The target is a probable nicotinate-nucleotide adenylyltransferase from Bacteroidota.

Target sequence: MINKKIGLFFGTFDPIHNGHTEVAQYIVDNCFSDEVWLIITPQNPEKKFIKISNFDQRFKMAQIATNKIDKVKPSKAEQDLPIPNYTIDTLEYISEKFKNYEFSLIIGQDNFEKFKSWKSHKKIIKNYKILIYPRLGNDKKPEIETFENIIHLKGATVDISSSTVREKIKNKKLGKNYLNEDVLSFIIENNLYEK

Starting binder sequence: QRFRSRKAVTDGAYALFQRELERRLGPDIPVTDLFEFSFNQLYNQELGEALEVFDAGGDDAAIDAVFARAEAALIEFFAEERERARQ

Modelled complex:
């Protein structure tokens, strides 16, 4: 039997937005993995000056956004780990806990450009496929190198960021198509991102 | 002795990163999801080094040396993000 393939999509998701779910859906629809798990970081050093969501609120918003997406779900796995949260530690923790699955790492092109600075990056690339989604609307790096564990995705362009969403909510200028409508309702009901 | 606990070290790292974010972030650097991920990852890496020094019995000077290197890494991080934004 073939092991189930799980893509691990790391992020703060503050809030989760349609760009996140589009990347996850693209990966599942094109069979790069069977499922995508959103690995929500428990720490966010940006919190000093504005009211932003806590971990439970970010997890709840991710549940709401993915509730009707069969193969995409949020995970609390990094909460089980001591600080600091190194990606290699999370990968190894999840792999040990779920030995019957094959895990891959989902990251953006800008993050991959810093990959050599990651703790144990050689161990990561040896043991895990890395699925790389392109920069905002721009795919100027042709696929000129092929590494067995590195896959540059051609689709799933993301032109939304959580910081832009937070700013538009603060200014009461959020248009349609940025967020799941039930996530927006949750944000409003809990007075998130107003300052 | 300023760094009397893991919490004190963690508070120091957090303060350094928040200060440098406030000082160096400007309209010339878009704050994308990828920026936030890389910034958080740098924080975790530098906090981890400081905690390793503390756990091994390092004094305030040894931990300050880690934070000095972390500040240099932050300066480089913002320079790299600024250059990326020019593309």
């Amino acid at each position: 039997m073939i092991n189930k393939k799980i893509g691990l999509f790391f992020g703060t998701f503050d809030p989760i937005h349609n760009g996140h779910t589009e990347v996850a859906q693209y990966i599942v629809d094109n069979c790069f993995s069977d499922e995508v798990w959103l690995i929500i970081t428990p720490q966010n050093p940006e919190k000093k000056f504005i009211k932003i969501s806590n971990f439970d609120q970010r997890f709840k918003m991710a549940q709401i956004a993915t509730n009707k997406i069969d193969k995409v779900k949020p995970s609390k796995a990094e909460q089980d780990l001591p600080i600091p949260n190194y990606t290699i530690d999370t990968l190894e923790y999840i792999s040990e806990k779920f030995k019957n699955y094959e895990f891959s790492l989902i990251i953006g092109q800008d993050n991959f450009e810093k990959f050599k600075s990651w703790k144990s990056h050689k161990k990561i690339i040896k043991n895990y496929k890395i699925l790389i989604y392109p920069r905002l609307g721009n795919d100027k790096k042709p696929e000129i190198e092929t590494f067995e564990n590195i896959i540059h995705l051609k689709g799933a362009t993301v032109d939304i960021s959580s910081s832009t969403v937070r700013e538009k909510i603060k200014n009461k200028k959020l248009g349609k198509n940025y967020l799941n409508e039930d996530v927006l309702s949750f944000i409003i009901e809990n007075n998130l991102y107003e300052k | 002795q300023r760094f009397r606990s893991r919490k004190a070290v963690t508070d120091g790292a957090y303060a350094l990163f928040q200060r440098e974010l406030e000082r160096r972030l400007g309209p010339d650097i878009p704050v994308t999801d990828l920026f936030e991920f890389s910034f958080n990852q740098l924080y975790n890496q530098e906090l981890g080094e400081a905690l390793e020094v503390f756990d091994a019995g390092g004094d305030d000077a040894a931990i300050d040396a880690v934070f000095a290197r972390a500040e240099a890494a932050l300066i480089e991080f913002f320079a790299e993000e600024r250059e990326r934004a020019r593309q």

All structures and binding outcomes here are predictions from computed models, not measurements.

## Mutant 1: L34Q

The L34Q mutant has improved predicted binding over the starting design and becomes the reference, the design against which mutations are judged. In the binder's second helix, Leu34 packs against the target's Gly108, Asp110, Asn111 and Tyr133. Gln34 gives up the Tyr133 contact but adds hydrogen bonds to the backbone of target residues 109 to 111. The gain probably comes from an amide satisfying backbone groups that a hydrocarbon side chain can only cover.

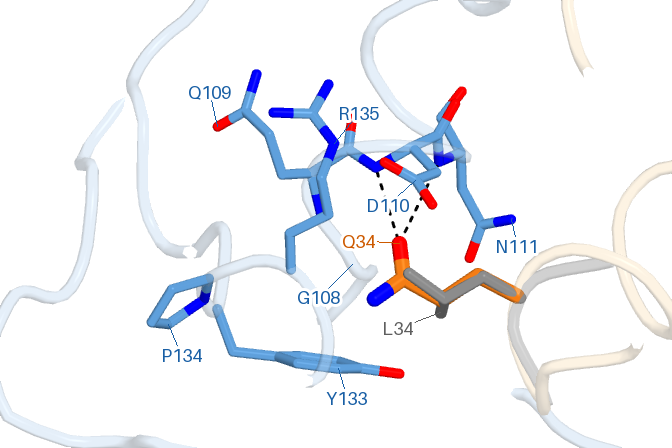
L34Q beside target residues Gly108 to Asn111 and Tyr133, with the old side chain gray, the new one orange and the target's residues blue. Here and below, any dashes link polar atoms that lie close in one sampled model; a bond that most other predictions lack is treated as absent in the text.

## Mutant 2: F17N and Q34H

Adding F17N and Q34H should make binding far weaker, so the reference stands. The binder's Phe17, in the first helix, rests on the target's Phe49, while Gln34 supplies the backbone hydrogen bonds just described. The mutant cannot be placed reliably on the target, leaving no new contacts to interpret. A rigid histidine ring may fit poorly where glutamine does well, but either mutation could be responsible.

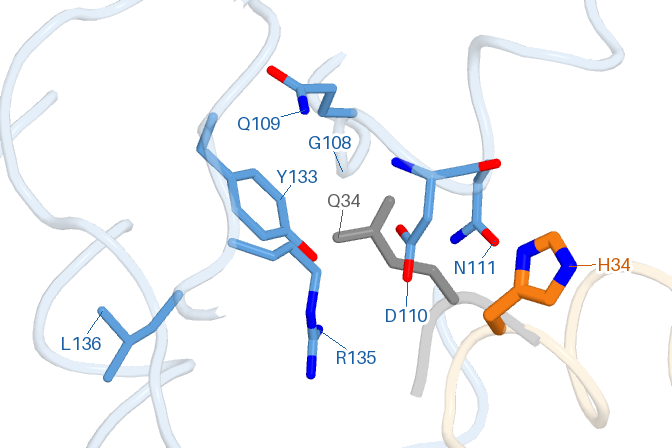
Q34H among the target's Gly108, Gln109, Asp110, Asn111 and Tyr133.

## Mutant 3: Q41M and E80K

With Q41M and E80K built in, the target is expected to find the binder a looser partner, and neither is kept. In the second helix, Gln41 hydrogen-bonds to the target's Thr87 and Trp118, whereas Met41 only packs against Trp118. In the third helix, Glu80 forms a salt bridge with the target's Lys114, which the like-charged Lys80 cannot replace. Both losses are plausible causes, and this pairing cannot separate them.

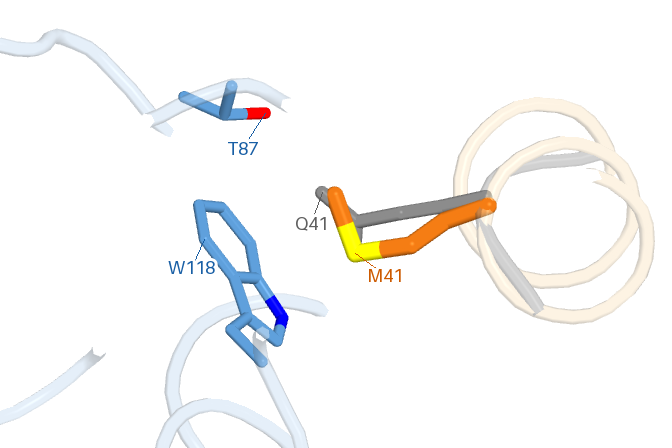
Q41M next to the target's Thr87 and Trp118.

## Mutant 4: F17M

F17M brings essentially no predicted change from the reference and is not adopted. The binder's Phe17 leans on the target's Phe49, but Met17 finds no lasting partner, so this aromatic contact appears dispensable. That points suspicion toward Q34H in mutant 2 without settling the matter, since a small polar asparagine at position 17 could disturb the binder in ways methionine does not.

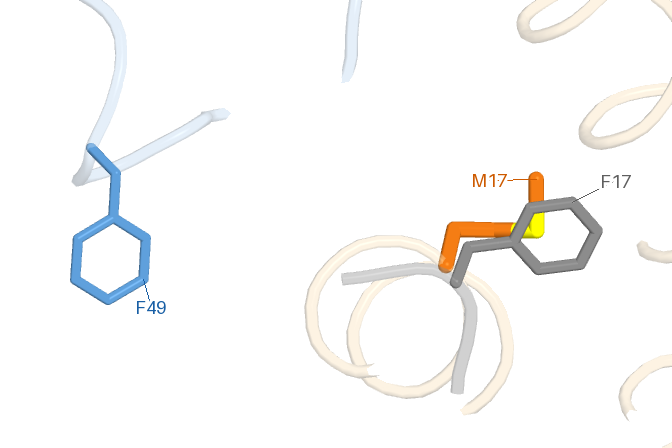
F17M beside the target's Phe49.

## Mutant 5: D33E

Of the reference and the D33E mutant, the reference is by far the better predicted binder, and it stays. Asp33, at the start of the binder's second helix, hydrogen-bonds to the target's His17, His20 and Ser162. Glu33 keeps these partners and even adds packing against His20 and Ser162, so the contacts do not explain the drop. Perhaps the extra methylene fits only with strain: the same charge and the same partners need not mean the same fit.

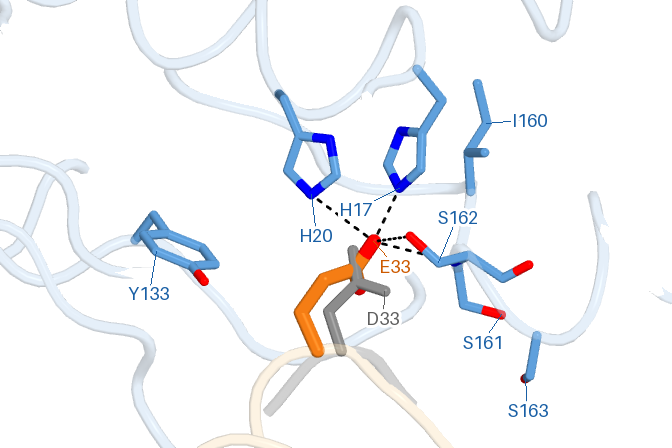
D33E among the target's His17, His20, Ser161 and Ser162.

## Mutant 6: N40Q and Y43F

Predicted binding is improved in the N40Q and Y43F double mutant, which becomes the reference and retains L34Q. Both positions lie in the binder's second helix. Asn40 hydrogen-bonds to the target's Gln43, while Gln40 packs on the target's Pro45. Tyr43 touches the target's Phe49, while Phe43, lacking the hydroxyl, settles against its Gln43 and Pro45.

The binder's Tyr14 also shifts from the target's Lys47 and Lys48 to Pro45, and its Gln18 hydrogen-bonds to that proline's backbone. Closer packing around the nonpolar proline ring is a reasonable explanation, though neither mutation can claim the gain alone.

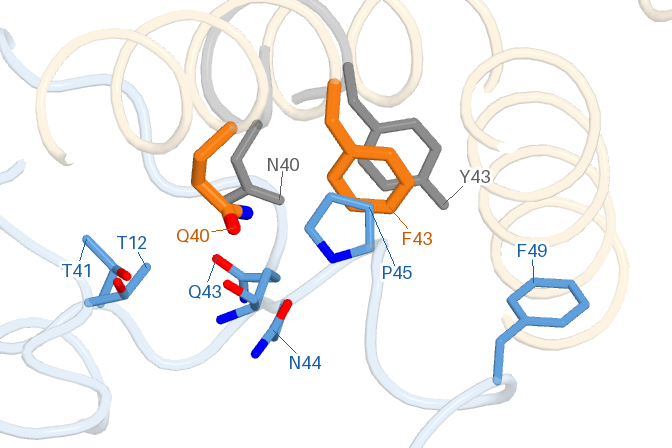
N40Q and Y43F near the target's Gln43, Pro45 and Phe49.

## Mutant 7: Y14Q

Introducing Y14Q should leave binding about the same, and the reference is retained. Tyr14, in the binder's first helix, lies against the target's Pro45, whereas Gln14 only grazes the target's Asn44 and Lys47. The binder's Gln18 also loses its backbone hydrogen bond to Pro45. Other binder residues still cover the proline, which may make the tyrosine redundant.

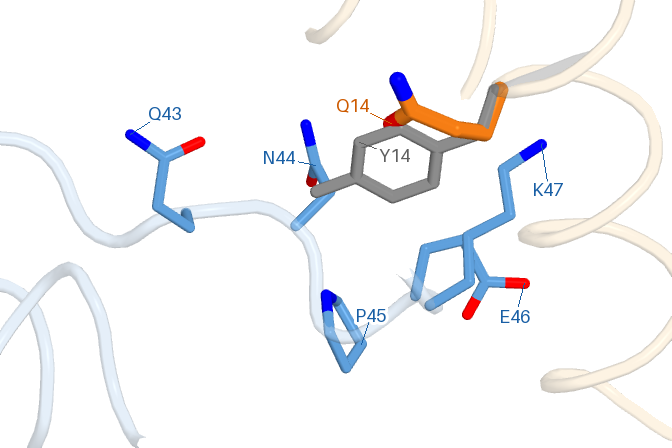
Y14Q beside the target's Asn44, Pro45 and Lys47.

## Mutant 8: F77Y and E80R

Given F77Y and E80R, the binder is predicted to be a looser partner for the target, so both are dropped. Tyr77 packs on the target's Lys114 as Phe77 does, but Arg80 loses the salt bridge that Glu80 makes to that lysine. The binder's Ser38 also loses its hydrogen bond to the target's Asn111. As in mutant 3, a positive residue at position 80 accompanies a setback. This suggests that the acid matters, although neither mutant isolates it.

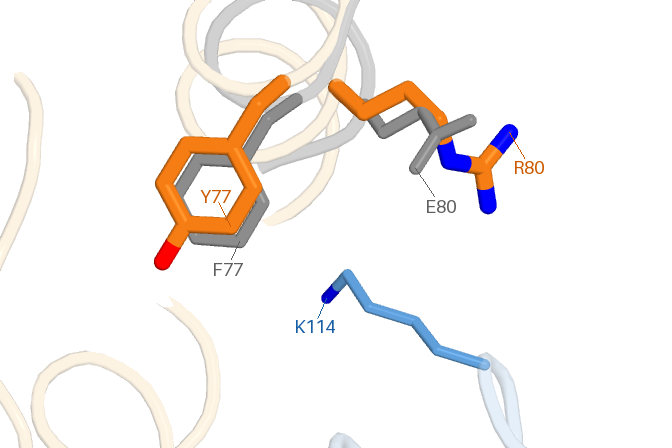
F77Y and E80R around the target's Lys114.

## Mutant 9: E36D

For E36D, the prediction is no real change from the reference, which stays. Glu36, in the binder's second helix, forms a salt bridge with the target's Arg166 but also sits close to its negatively charged Glu46. The shorter Asp36 loses the bridge and keeps the like-charged neighbor. Evidently this salt bridge contributes little in the model.

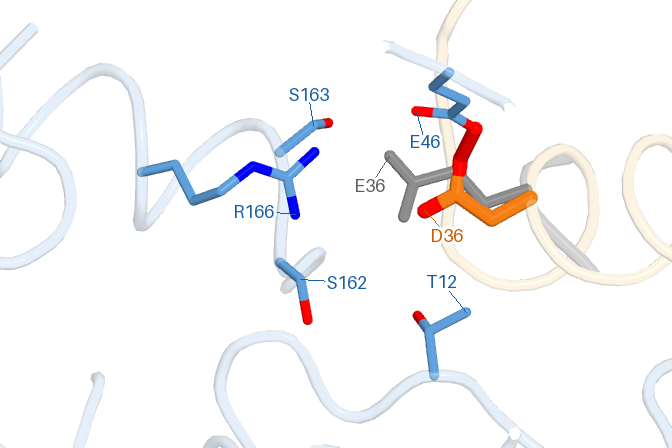
E36D with the target's Glu46 and Arg166.

## Mutant 10: F39Y and R84H

Between the reference and the mutant carrying F39Y and R84H, neither is the clearly better predicted binder, so the reference remains. Tyr39 preserves the packing of Phe39 on the target's Pro45 and extends it to Glu46. In the third helix, Arg84 forms salt bridges with the target's Asp110 and Glu113 but lies near the positive Lys114 and Arg135. His84 instead hydrogen-bonds to Glu113 and Arg135. On such a mixed surface, losing attraction and repulsion together may roughly cancel.

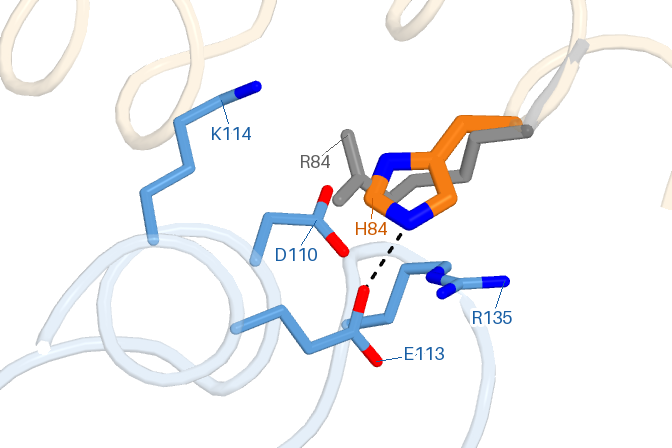
R84H among the target's Asp110, Glu113, Lys114 and Arg135.

## Mutant 11: Q18Y and E36A

With Q18Y and E36A, modelled binding is essentially unchanged, and neither is carried forward. The binder's Gln18 hydrogen-bonds to the backbone of the target's Pro45 and touches Lys48 and Phe49, while Tyr18 rests on Lys47 instead. Ala36 gives up both the Arg166 salt bridge and the unfavorable approach to Glu46. Unless the two effects offset each other, both positions seem permissive.

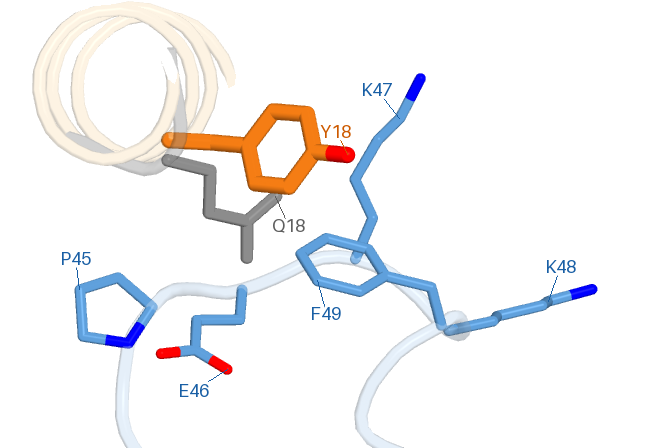
Q18Y along the target's Pro45 to Phe49.

## Mutant 12: Q45G

Adding Q45G should make little difference to binding, and the reference is kept. Gln45, in the binder's second helix, packs against the target's Tyr86 and hydrogen-bonds to the backbone of Ser117. Gly45 merely brushes Tyr86. Removing a whole side chain at no clear cost suggests that these contacts are secondary, though glycine generally makes a helix less stable.

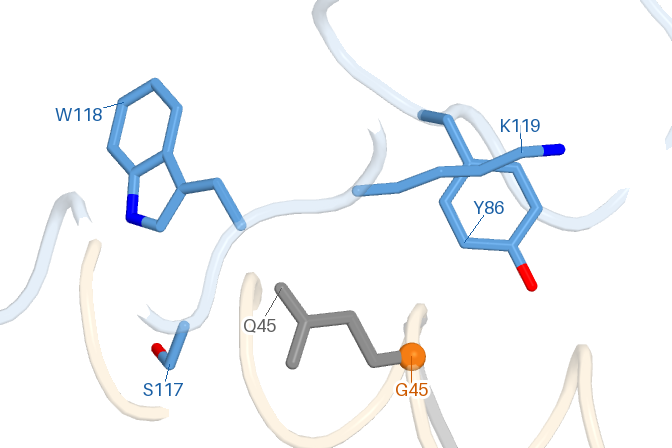
Q45G near the target's Tyr86 and Ser117.

## Mutant 13: Q18I and F37L

If Q18I and F37L are introduced, the target is expected to find an essentially unchanged partner, so the reference holds. Ile18 retains only the packing on the target's Lys48. The binder's Phe37 sits against the target's Phe10, Thr41, Asn111 and Trp118, and the smaller Leu37 keeps Phe10 and Asn111. A nonpolar side chain may be enough for this partly aromatic site, even without a ring.

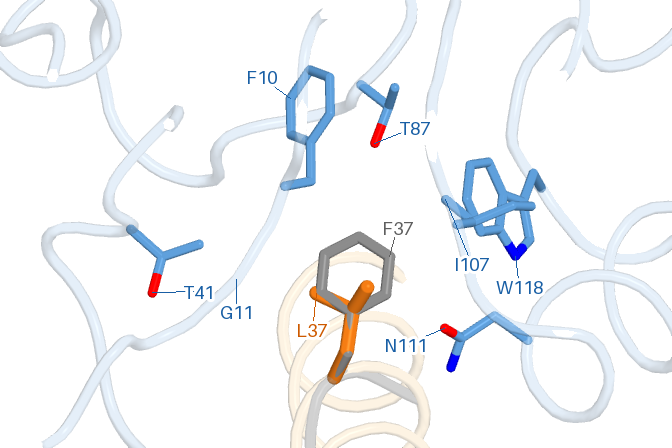
F37L among the target's Phe10, Thr41, Asn111 and Trp118.

## Mutant 14: E36D and L47A

Together, E36D and L47A are predicted to stay level with the reference and are not adopted. The binder's Asp36 again lacks the bridge to the target's Arg166, and here it packs against Glu46. Leu47, further along the second helix, only skims the target's Pro84, and Ala47 makes no stable contact. Since E36D is neutral alone, trimming Leu47 probably costs little too.

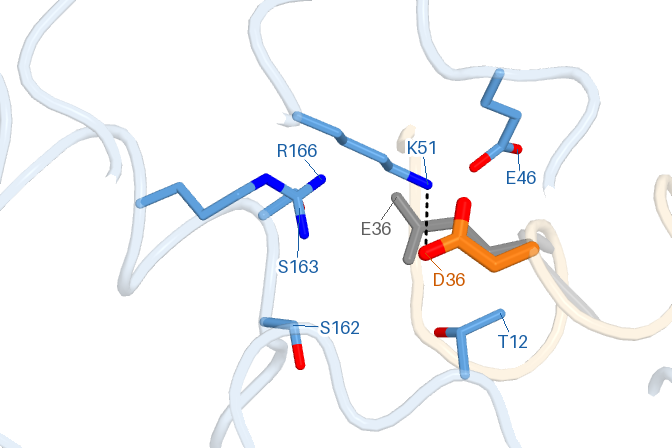
E36D near the target's Glu46, Ser162 and Arg166.

## Mutant 15: V31L and D33L

Of the reference and the mutant with V31L and D33L, the reference is predicted to bind better and remains in place. In the loop before the binder's second helix, Val31 packs on the target's Ser163, whereas Leu31 makes a main-chain hydrogen bond to Ser161. Leu33 touches the target's His20 and Tyr133 but forfeits the aspartate's hydrogen bonds. Given mutant 5, the site probably prefers a short acid, although V31L may share the responsibility.

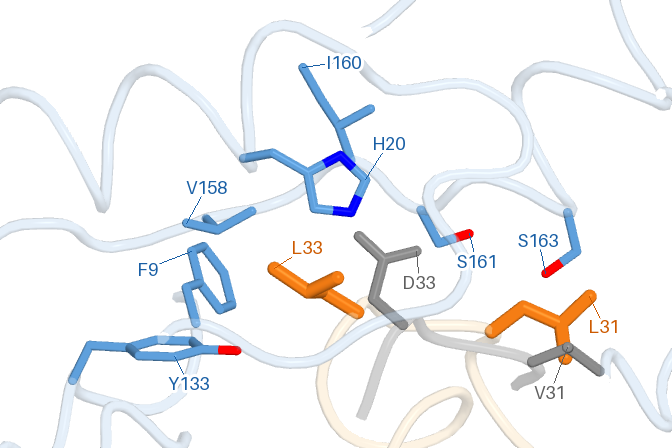
D33L and V31L near the target's His20, Tyr133, Ser161 and Ser163.

## Mutant 16: L47A and R84K

Computed binding is about unchanged with L47A and R84K, and the reference stays. The binder's Ala47 again loses a marginal contact with the target's Pro84. Lys84 preserves the arginine's salt bridges to the target's Asp110 and Glu113 while moving clear of Arg135. Together with the histidine result, this suggests that position 84 does not specifically need arginine.

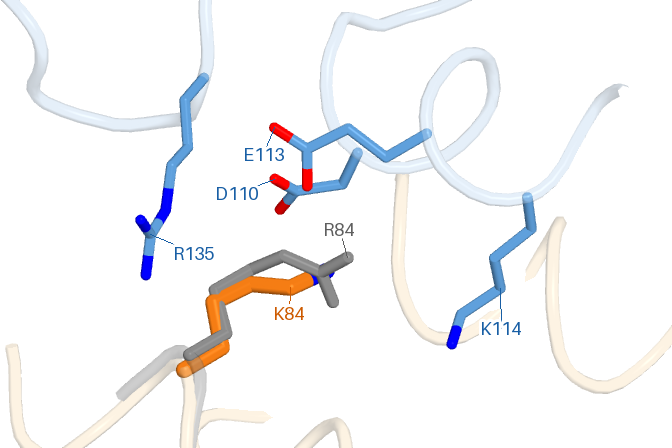
R84K facing the target's Asp110, Glu113, Lys114 and Arg135.

## Mutant 17: S38D and Q45D

Adding S38D and Q45D should weaken binding, so neither is kept. Like Ser38, the binder's Asp38 hydrogen-bonds to the target's Asn111 and packs on Lys114. Asp45 keeps only faint contact with the target's Tyr86 and Ser117, and the binder's Asp33 loses a hydrogen bond to Ser162. Because glycine is tolerated at position 45, lost glutamine contacts are an unlikely explanation. The cost may instead lie in partly burying new negative charge at either position.

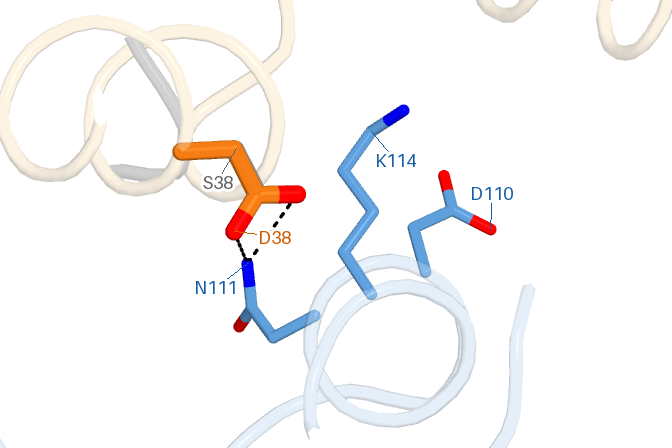
S38D beside the target's Asp110, Asn111 and Lys114.

## What the target asks of a binder

The best design overall is mutant 6, which carries L34Q, N40Q and Y43F and is predicted to bind far better than the starting design, with a confidently modelled interface.

Final binder sequence: QRFRSRKAVTDGAYALFQRELERRLGPDIPVTDQFEFSFQQLFNQELGEALEVFDAGGDDAAIDAVFARAEAALIEFFAEERERARQ

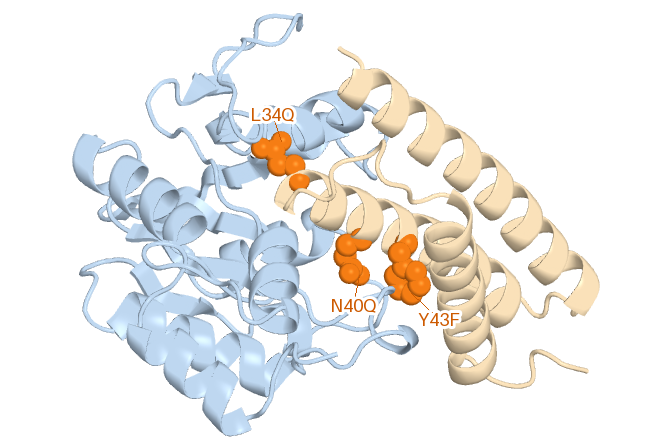
The final complex, with the target pale blue, the binder pale orange and the side chains that differ from the start as orange spheres.

The predictions favor an interface carried by the binder's second helix. At position 33 they favor aspartate, facing the target's His17, His20 and Ser162, and at 34 glutamine, whose amide reaches the backbone around the target's Gln109 and Asp110. Binder Gln40 and Phe43 are favored as a pair against the target's Pro45. Position 37 accepts either phenylalanine or leucine near the target's Phe10. On the less direct evidence of double mutants, it is prudent to keep binder Ser38, Gln41 for its hydrogen bond to the target's Thr87, and Glu80 opposite the target's Lys114.

Binder positions 14, 17, 18, 36, 39, 45, 47 and 84 each tolerate at least one substitution with no clear predicted gain or loss, despite the contacts they make. The predictions argue most directly against lengthening Asp33 to glutamate. More tentatively, they disfavor leucine at 33, histidine at 34, positive charge at 80, and aspartates at 38 and 45 together.